# Designing a minibinder against a DUF2922 protein

The target was a DUF2922 domain-containing protein from Phascolarctobacterium.

Target sequence: MEKTLQLVFKNAAGSTKIITISNPKENLSKAETDEAMQKIVAANVFNTLGGDLVQAVEARVVNRNVQVLA

Starting binder sequence: GNYKPILDDNGNPIKVPDEEKFDAKELHEALFNDREKFIELVKKYRSDPEKKEFAENLAFIPIAFYELSGVSPEEFKKRLQ

Folding the sequences together gives this model.
Amino acid sequence: MEKTLQLVFKNAAGSTKIITISNPKENLSKAETDEAMQKIVAANVFNTLGGDLVQAVEARVVNRNVQVLA
Amino acid sequence: GNYKPILDDNGNPIKVPDEEKFDAKELHEALFNDREKFIELVKKYRSDPEKKEFAENLAFIPIAFYELSGVSPEEFKKRLQ
Repeated sequence: MEKTLQLVFKNAAGSTKIITISNPKENLSKAETDEAMQKIVAANVFNTLGGDLVQAVEARVVNRNVQVLA
Repeated sequence: GNYKPILDDNGNPIKVPDEEKFDAKELHEALFNDREKFIELVKKYRSDPEKKEFAENLAFIPIAFYELSGVSPEEFKKRLQ
């Protein structure tokens, strides 16, 4: 089973930008992800087609399970 | 993590030209797959007086990513000092 963490932001143009983190730790809290996202917005080191990241919207964990049929 | 990014005099994120900013996927790959390149990049920017604040803000990103992945940031912090 493959887990990724999606950090969802809005850029200055109002479009959504998602930053994906592989292998997130188990049992992440909303407070932990909110704090990280606020730091990411404040650091302002990532480009987007619609300008700077200006708002943290949400964080979500995506579980992926792939079964190869034989 | 208690690290806080450096802000401008008005409390806003510092302004950085788009061509000097990073793609998040590339930075994540460097951080987890070639940490030495990321450390060298931060040190390069630290040596430029015009980019010191950006360099410190760039250095905070690994701490945030490591904390979300359950990896201790302490060894990384030591290597940046």

All structures and outcomes here were computed predictions, and none was confirmed by experiment.

## The central interface and the framework around it

Candidate 1 introduced D23L+F54W into the starting binder, which served as the first reference. Its predicted affinity was far lower. In the reference, binder loop residue D23 only grazed target F46 and N47, while F54, in binder helix 3, rested against target V45. The candidate could not be placed reliably on the target, so its new contacts were unknown. Leucine removed a charge from the loop and tryptophan demanded more room beside V45, but either change could have been responsible.

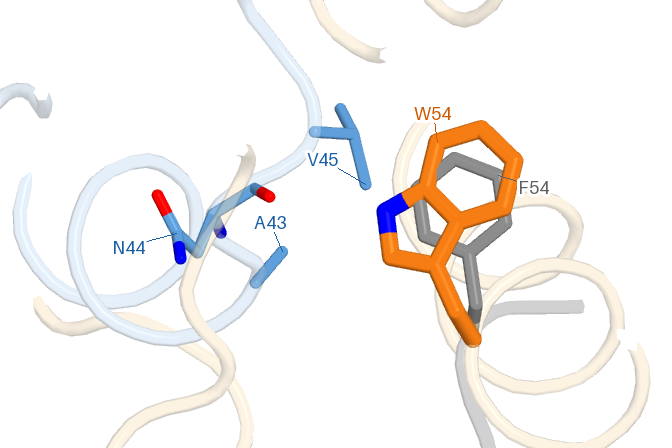
F54W near target A43, N44 and V45, with the candidate laid onto the reference pose, the old side chain in gray, the new one in orange and target residues in blue. The close-ups each come from a single predicted structure, whose polar contacts are dashed; some don't hold up in repeat predictions, and the text doesn't count them.

Candidate 2, D23V+N57T, underperformed the reference in silico by a wide margin. Binder N57 had lain against target A43, and again no dependable pose emerged for comparison. Threonine branches at its beta carbon, which tends to be unfavorable in a helix. Both candidates so far had also made binder D23 hydrophobic, hinting that the aspartate supported its loop, although that change was never tested alone.

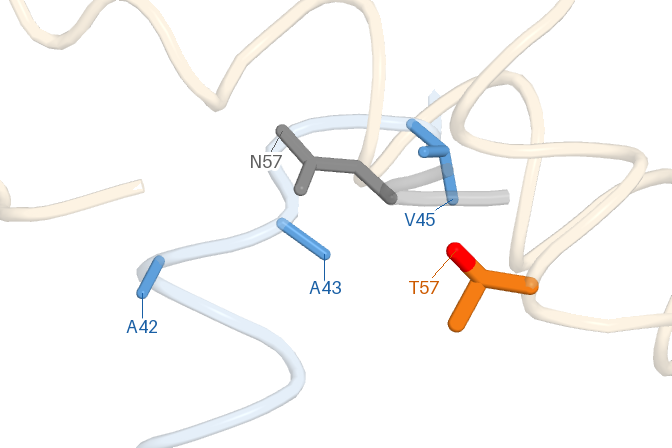
N57T laid onto the reference pose, beside target A42, A43 and V45.

Candidate 3 combined N2R+L41F and was predicted to weaken binding severely. Neither binder N2, near the amino terminus, nor L41, in helix 2, had held a steady contact with the target, and the new complex was too uncertain to interpret. The contacts did not explain this loss.

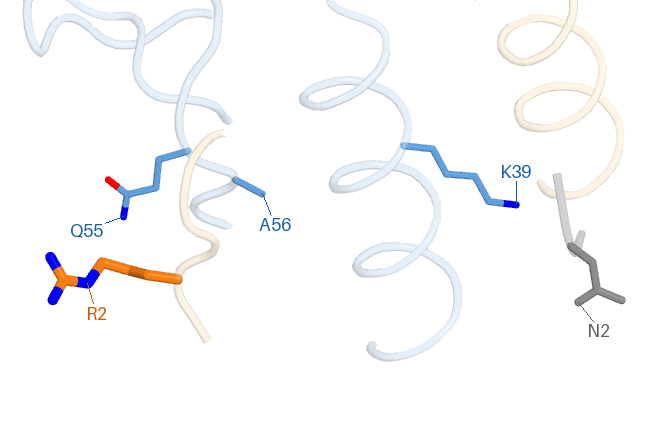
N2R superimposed on the reference pose, with target K39, Q55 and A56.

With K15Y+H28M, candidate 4, predicted affinity decreased sharply. Binder K15 had no regular partner, but H28, in helix 1, lay against target I21 and formed a hydrogen bond to the backbone of target S22. A methionine side chain offers hydrophobic surface but cannot donate a hydrogen bond as histidine can. That was a plausible cost, though the accompanying change and the lack of a reliable pose left the cause open.

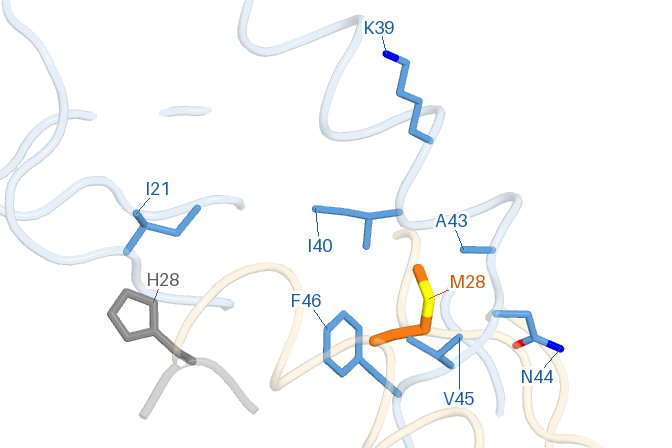
H28M laid onto the reference pose, with target residues including I21, I40, V45 and F46.

Candidate 5 carried E29D+P62A and outperformed the reference in silico. Neither binder position touched the target consistently, before or after, so direct contacts offered no explanation. Proline lacks the amide hydrogen needed for helical hydrogen bonding, and alanine may have steadied helix 3, which presented binder I61, F65 and L68 to the target. The effect could not be separated from the shortening of the acidic side chain in helix 1. Both changes were carried forward in the new reference.

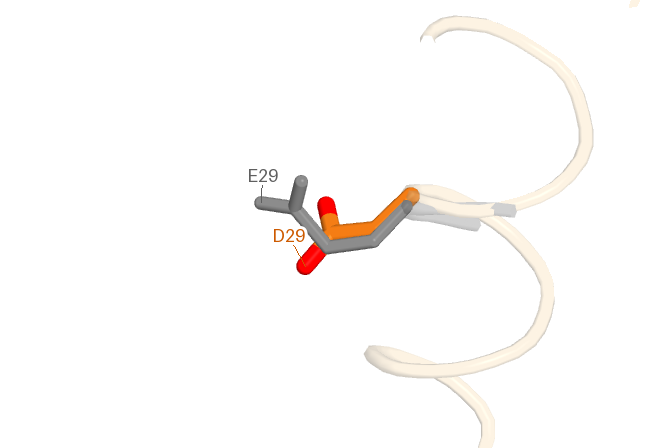
E29D on the binder, with no target residue near enough to be drawn.

## The hydrophobic faces of helices 1 and 3

Candidate 6 made the single change A24I, and its predicted affinity was lower than that of the new reference. Like the alanine, the isoleucine sat against target I19 and F46. Elsewhere, however, binder H28 lost both its packing and its hydrogen bond with target S22, and binder I61 lost touch with target F46. The larger, branched side chain seemed to act as a wedge, disturbing nearby contacts without finding new partners of its own.

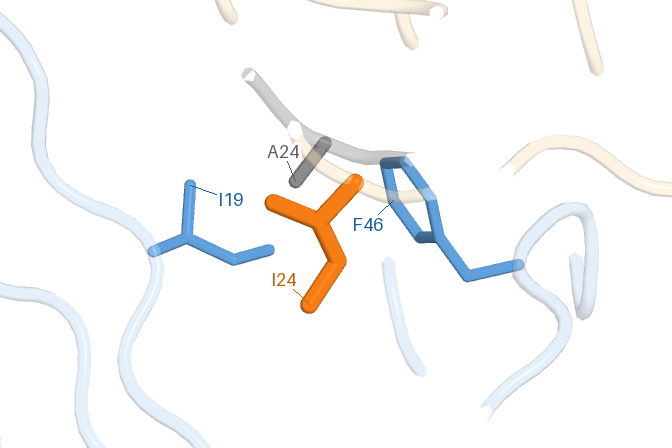
A24I beside target I19 and F46.

In candidate 7, F65L was predicted to weaken binding. The phenylalanine in binder helix 3 had spanned target I21 and F46, whereas leucine reached only I21. Binder F60 picked up target K39, but binder P5, L7 and H28 lost their packing against target K39, A42 and S22, respectively. Hydrophobic character alone was apparently insufficient here: the site seemed to reward the reach and broad face of an aromatic ring.

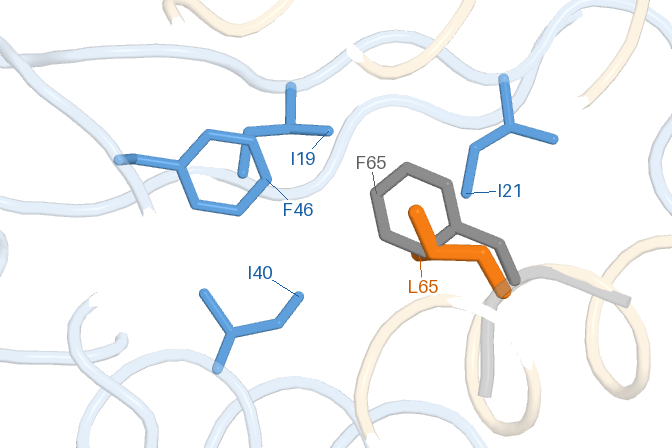
F65L among target I19, I21, I40 and F46.

Predicted affinity decreased greatly with L68A, candidate 8. Binder L68, further along helix 3, had nestled against target L5, L28 and A36. Alanine kept the backbone hydrogen bond to target K25 but gave up that packing. The binder's amino-terminal loop also rearranged, with P5 leaving target K39, A42 and A43 while Y3 and I6 found new contacts. The leucine side chain probably anchored this end of the helix in a way that the backbone bond alone could not.

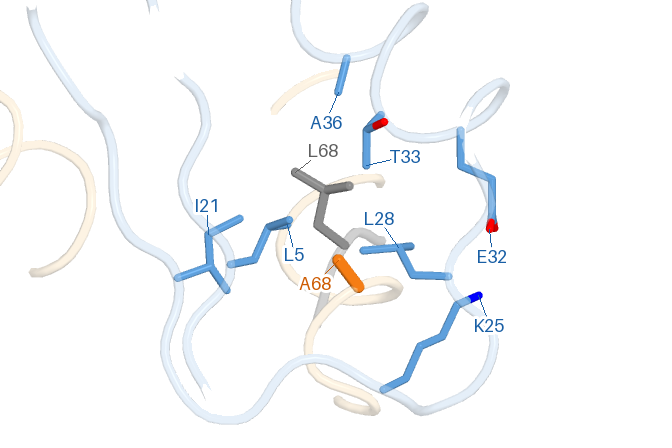
L68A with surrounding target residues, including L5, K25, L28 and A36.

Candidate 9, I61V, left predicted affinity about the same. Binder I61 had contacted target K39, I40, A43, V45 and F46. The shorter valine retained only V45 and F46, while binder L68 gained a contact with target I21. This suggested that covering V45 and F46 was the main job of position 61, or that the gain elsewhere compensated. The reference kept its isoleucine.

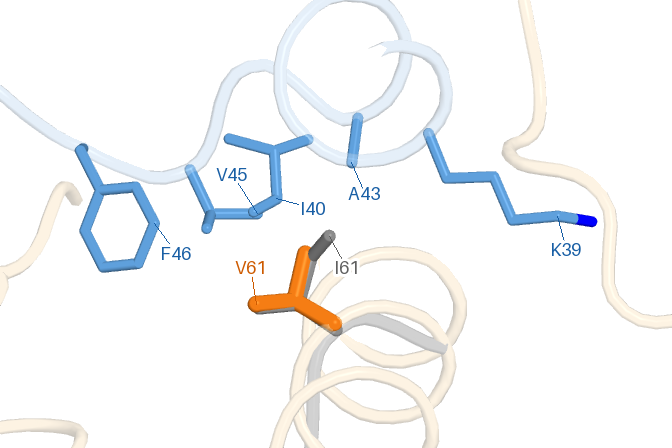
I61V facing target K39, I40, A43, V45 and F46.

## The amino-terminal loop and positions outside the contact surface

Candidate 10, K15L+V71I, underperformed badly in silico. Both positions lay in binder loops and had no lasting target contact in either design. Even so, binder P5 came away from target K39, A42 and A43. Helix 3 gained contacts there instead: binder N57 hydrogen-bonded to the backbone of A43, while binder F60 packed against K39 and E67 formed a salt bridge with it. The effect was presumably indirect and could not be assigned to either change. New contacts, even a salt bridge, did not guarantee a better prediction.

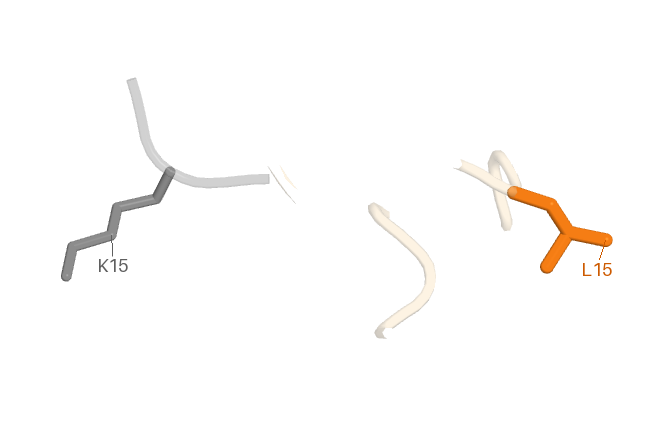
K15L with the reference binder laid onto the new pose and no target residue within drawing range.

For candidate 11, I14Q, predicted affinity was lower. The backbone of binder I14 had formed a hydrogen bond to target N44. Glutamine held no steady contact, and the neighboring binder P13 also lost its packing against N44. Since glutamine has the same backbone groups, isoleucine may have helped by holding the loop in a suitable shape, as beta-branched residues favor extended conformations.

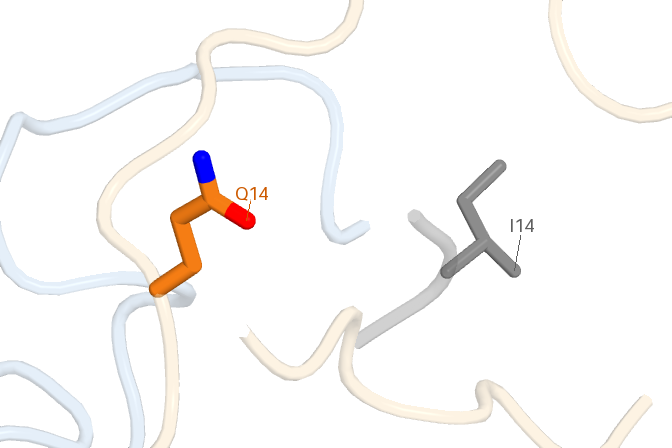
I14Q with the reference binder superimposed on the new pose and no target residue close enough to show.

Candidate 12 introduced N2P, and predicted affinity increased. Neither asparagine nor proline engaged the target steadily at this binder position, so the contacts did not account for the gain. Proline restricts backbone rotation and may have helped order the beginning of the loop. The change joined E29D+P62A in the new reference.

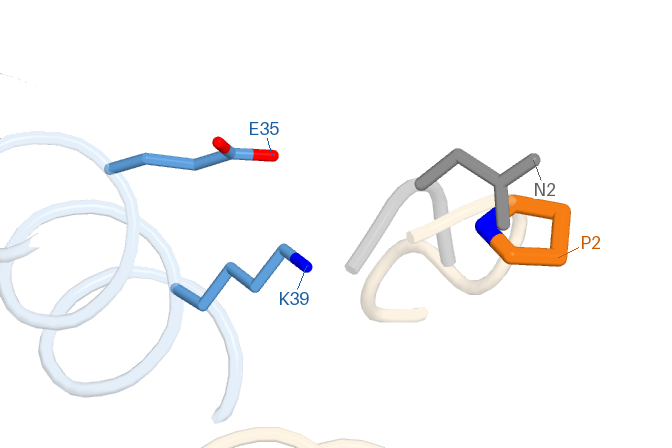
N2P with target E35 and K39 nearby.

Candidate 13, A59V, performed about as well as that reference in silico. This position in binder helix 3 had no stable target partner with either side chain. Target K39 exchanged its contact with binder P5 for one with binder F60. The extra bulk appeared to be tolerated without benefit, and the change was not kept.

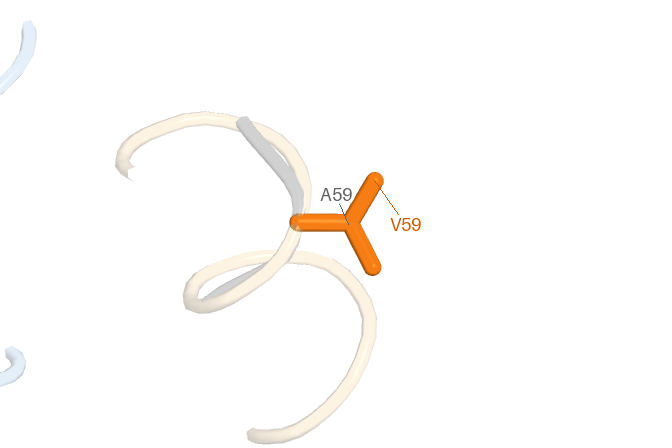
A59V on the binder, too far from the target for any of its residues to be drawn.

Candidate 14 paired P5I+L7V and was predicted to weaken binding greatly. Binder P5 had rested on target K39, A42 and A43, and binder L7 on A42. In the candidate the pose shifted. Binder I5 formed backbone hydrogen bonds with target V45 and N47, the partners of binder F22 in the reference, and touched target F46. Binder V7 bonded to the backbone of N47 and lay against target K17 and F46. Meanwhile, binder P13 and I14 lost their hold on target N44. The two beta-branched replacements may have encouraged a competing strand pairing, though their separate roles were unresolved.

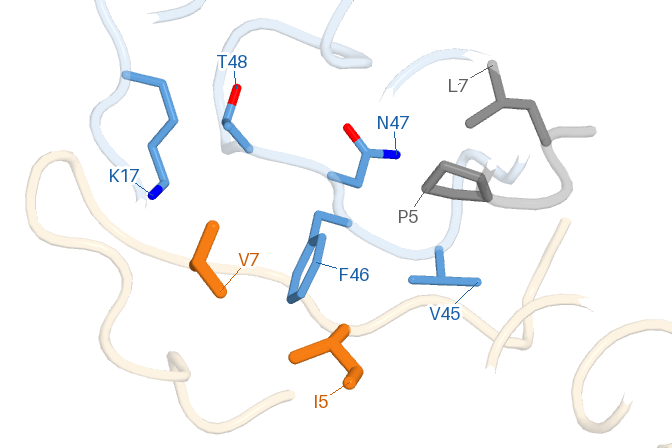
P5I+L7V near target K17, V45, F46, N47 and T48, with the reference binder laid onto the new pose.

## The surface around target F46

Candidate 15, F22L+A24V, had a far lower predicted affinity. Binder L22 preserved the backbone hydrogen bonds to target V45 and N47, and binder V24 still met target I19 and F46. Only the contact between binder I61 and target K39 disappeared, which hardly explained so large a decline. Crowding by a branched residue at position 24 would agree with the A24I result, but removing the F22 ring might also have disturbed the binder's own packing.

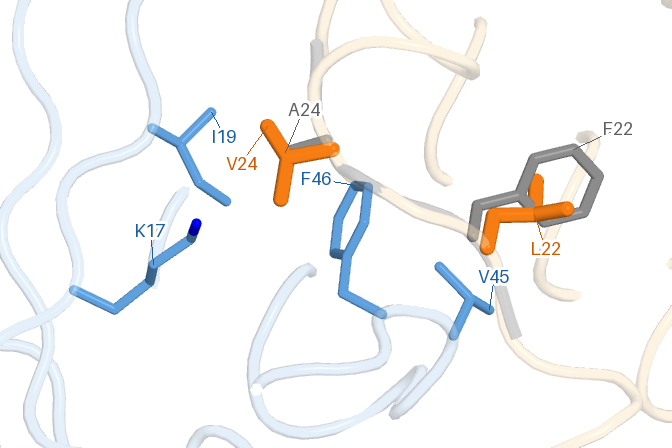
F22L+A24V beside target K17, I19, V45 and F46.

With F65V, candidate 16, predicted affinity decreased steeply. Like leucine before it, valine kept target I21 and lost target F46. Binder L68 also parted from target L28, and target K39 again traded binder P5 for F60. Both smaller residues thus underperformed phenylalanine, consistent with a need to bridge I21 and F46. Valine's shorter reach and poorer fit to a helix may have explained its larger penalty.

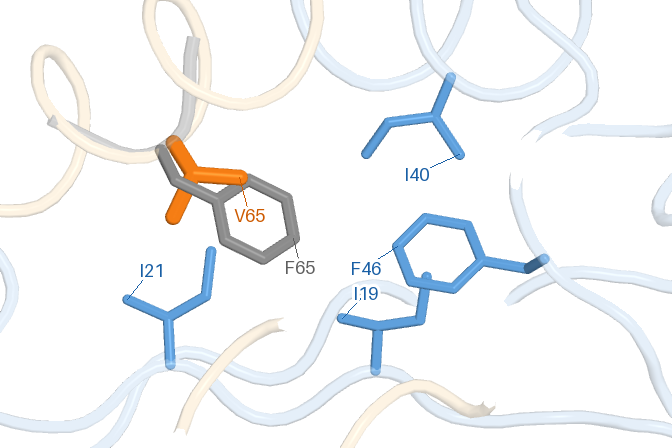
F65V among target I19, I21, I40 and F46.

## The interface as a whole

The best design was candidate 12, which carried N2P+E29D+P62A and far outperformed the starting binder in silico. None of its changed residues contacted the target steadily, suggesting that the gains came from better support for an existing interface.

Final binder sequence: GPYKPILDDNGNPIKVPDEEKFDAKELHDALFNDREKFIELVKKYRSDPEKKEFAENLAFIAIAFYELSGVSPEEFKKRLQ

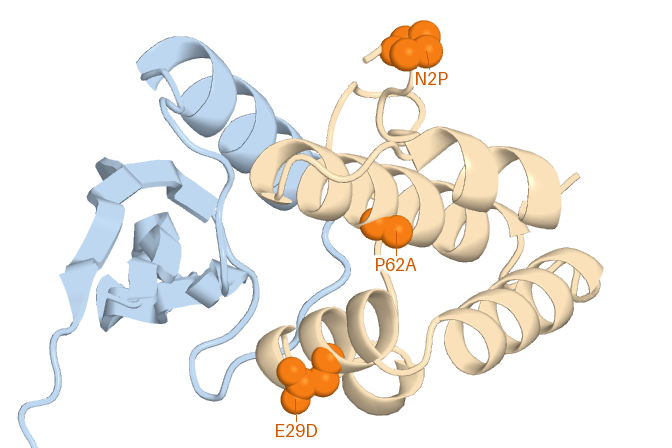
The final complex, with the target in pale blue, the binder in pale orange and the side chains changed by N2P+E29D+P62A as orange spheres.

The predictions favored a binder that covered the hydrophobic surface around target I19, I21, V45 and F46 with side chains of well-matched size. On the binder, this meant a small alanine at 24, an aromatic ring at 65 and a leucine at 68 to reach target L5, L28 and A36. Position 61 accepted either isoleucine or valine.

Around that core, the favored design kept backbone hydrogen bonds from binder F22 to target V45 and N47 and from binder I14 to target N44, with isoleucine preferred over glutamine. It also retained binder H28 against target I21 and S22, binder P5 and L7 against target A42, and a salt bridge from binder K21 to target D52, although the individual value of these residues was not isolated.

The predictions argued against adding branched bulk at binder position 24, shrinking 65 or 68, or replacing P5 and L7 together with strand-favoring residues. Paired changes also gave reason for caution about hydrophobic replacements at binder K15 and D23. What they favored was an intact contact surface, supported by proline at 2 and the combination of aspartate at 29 with alanine at 62.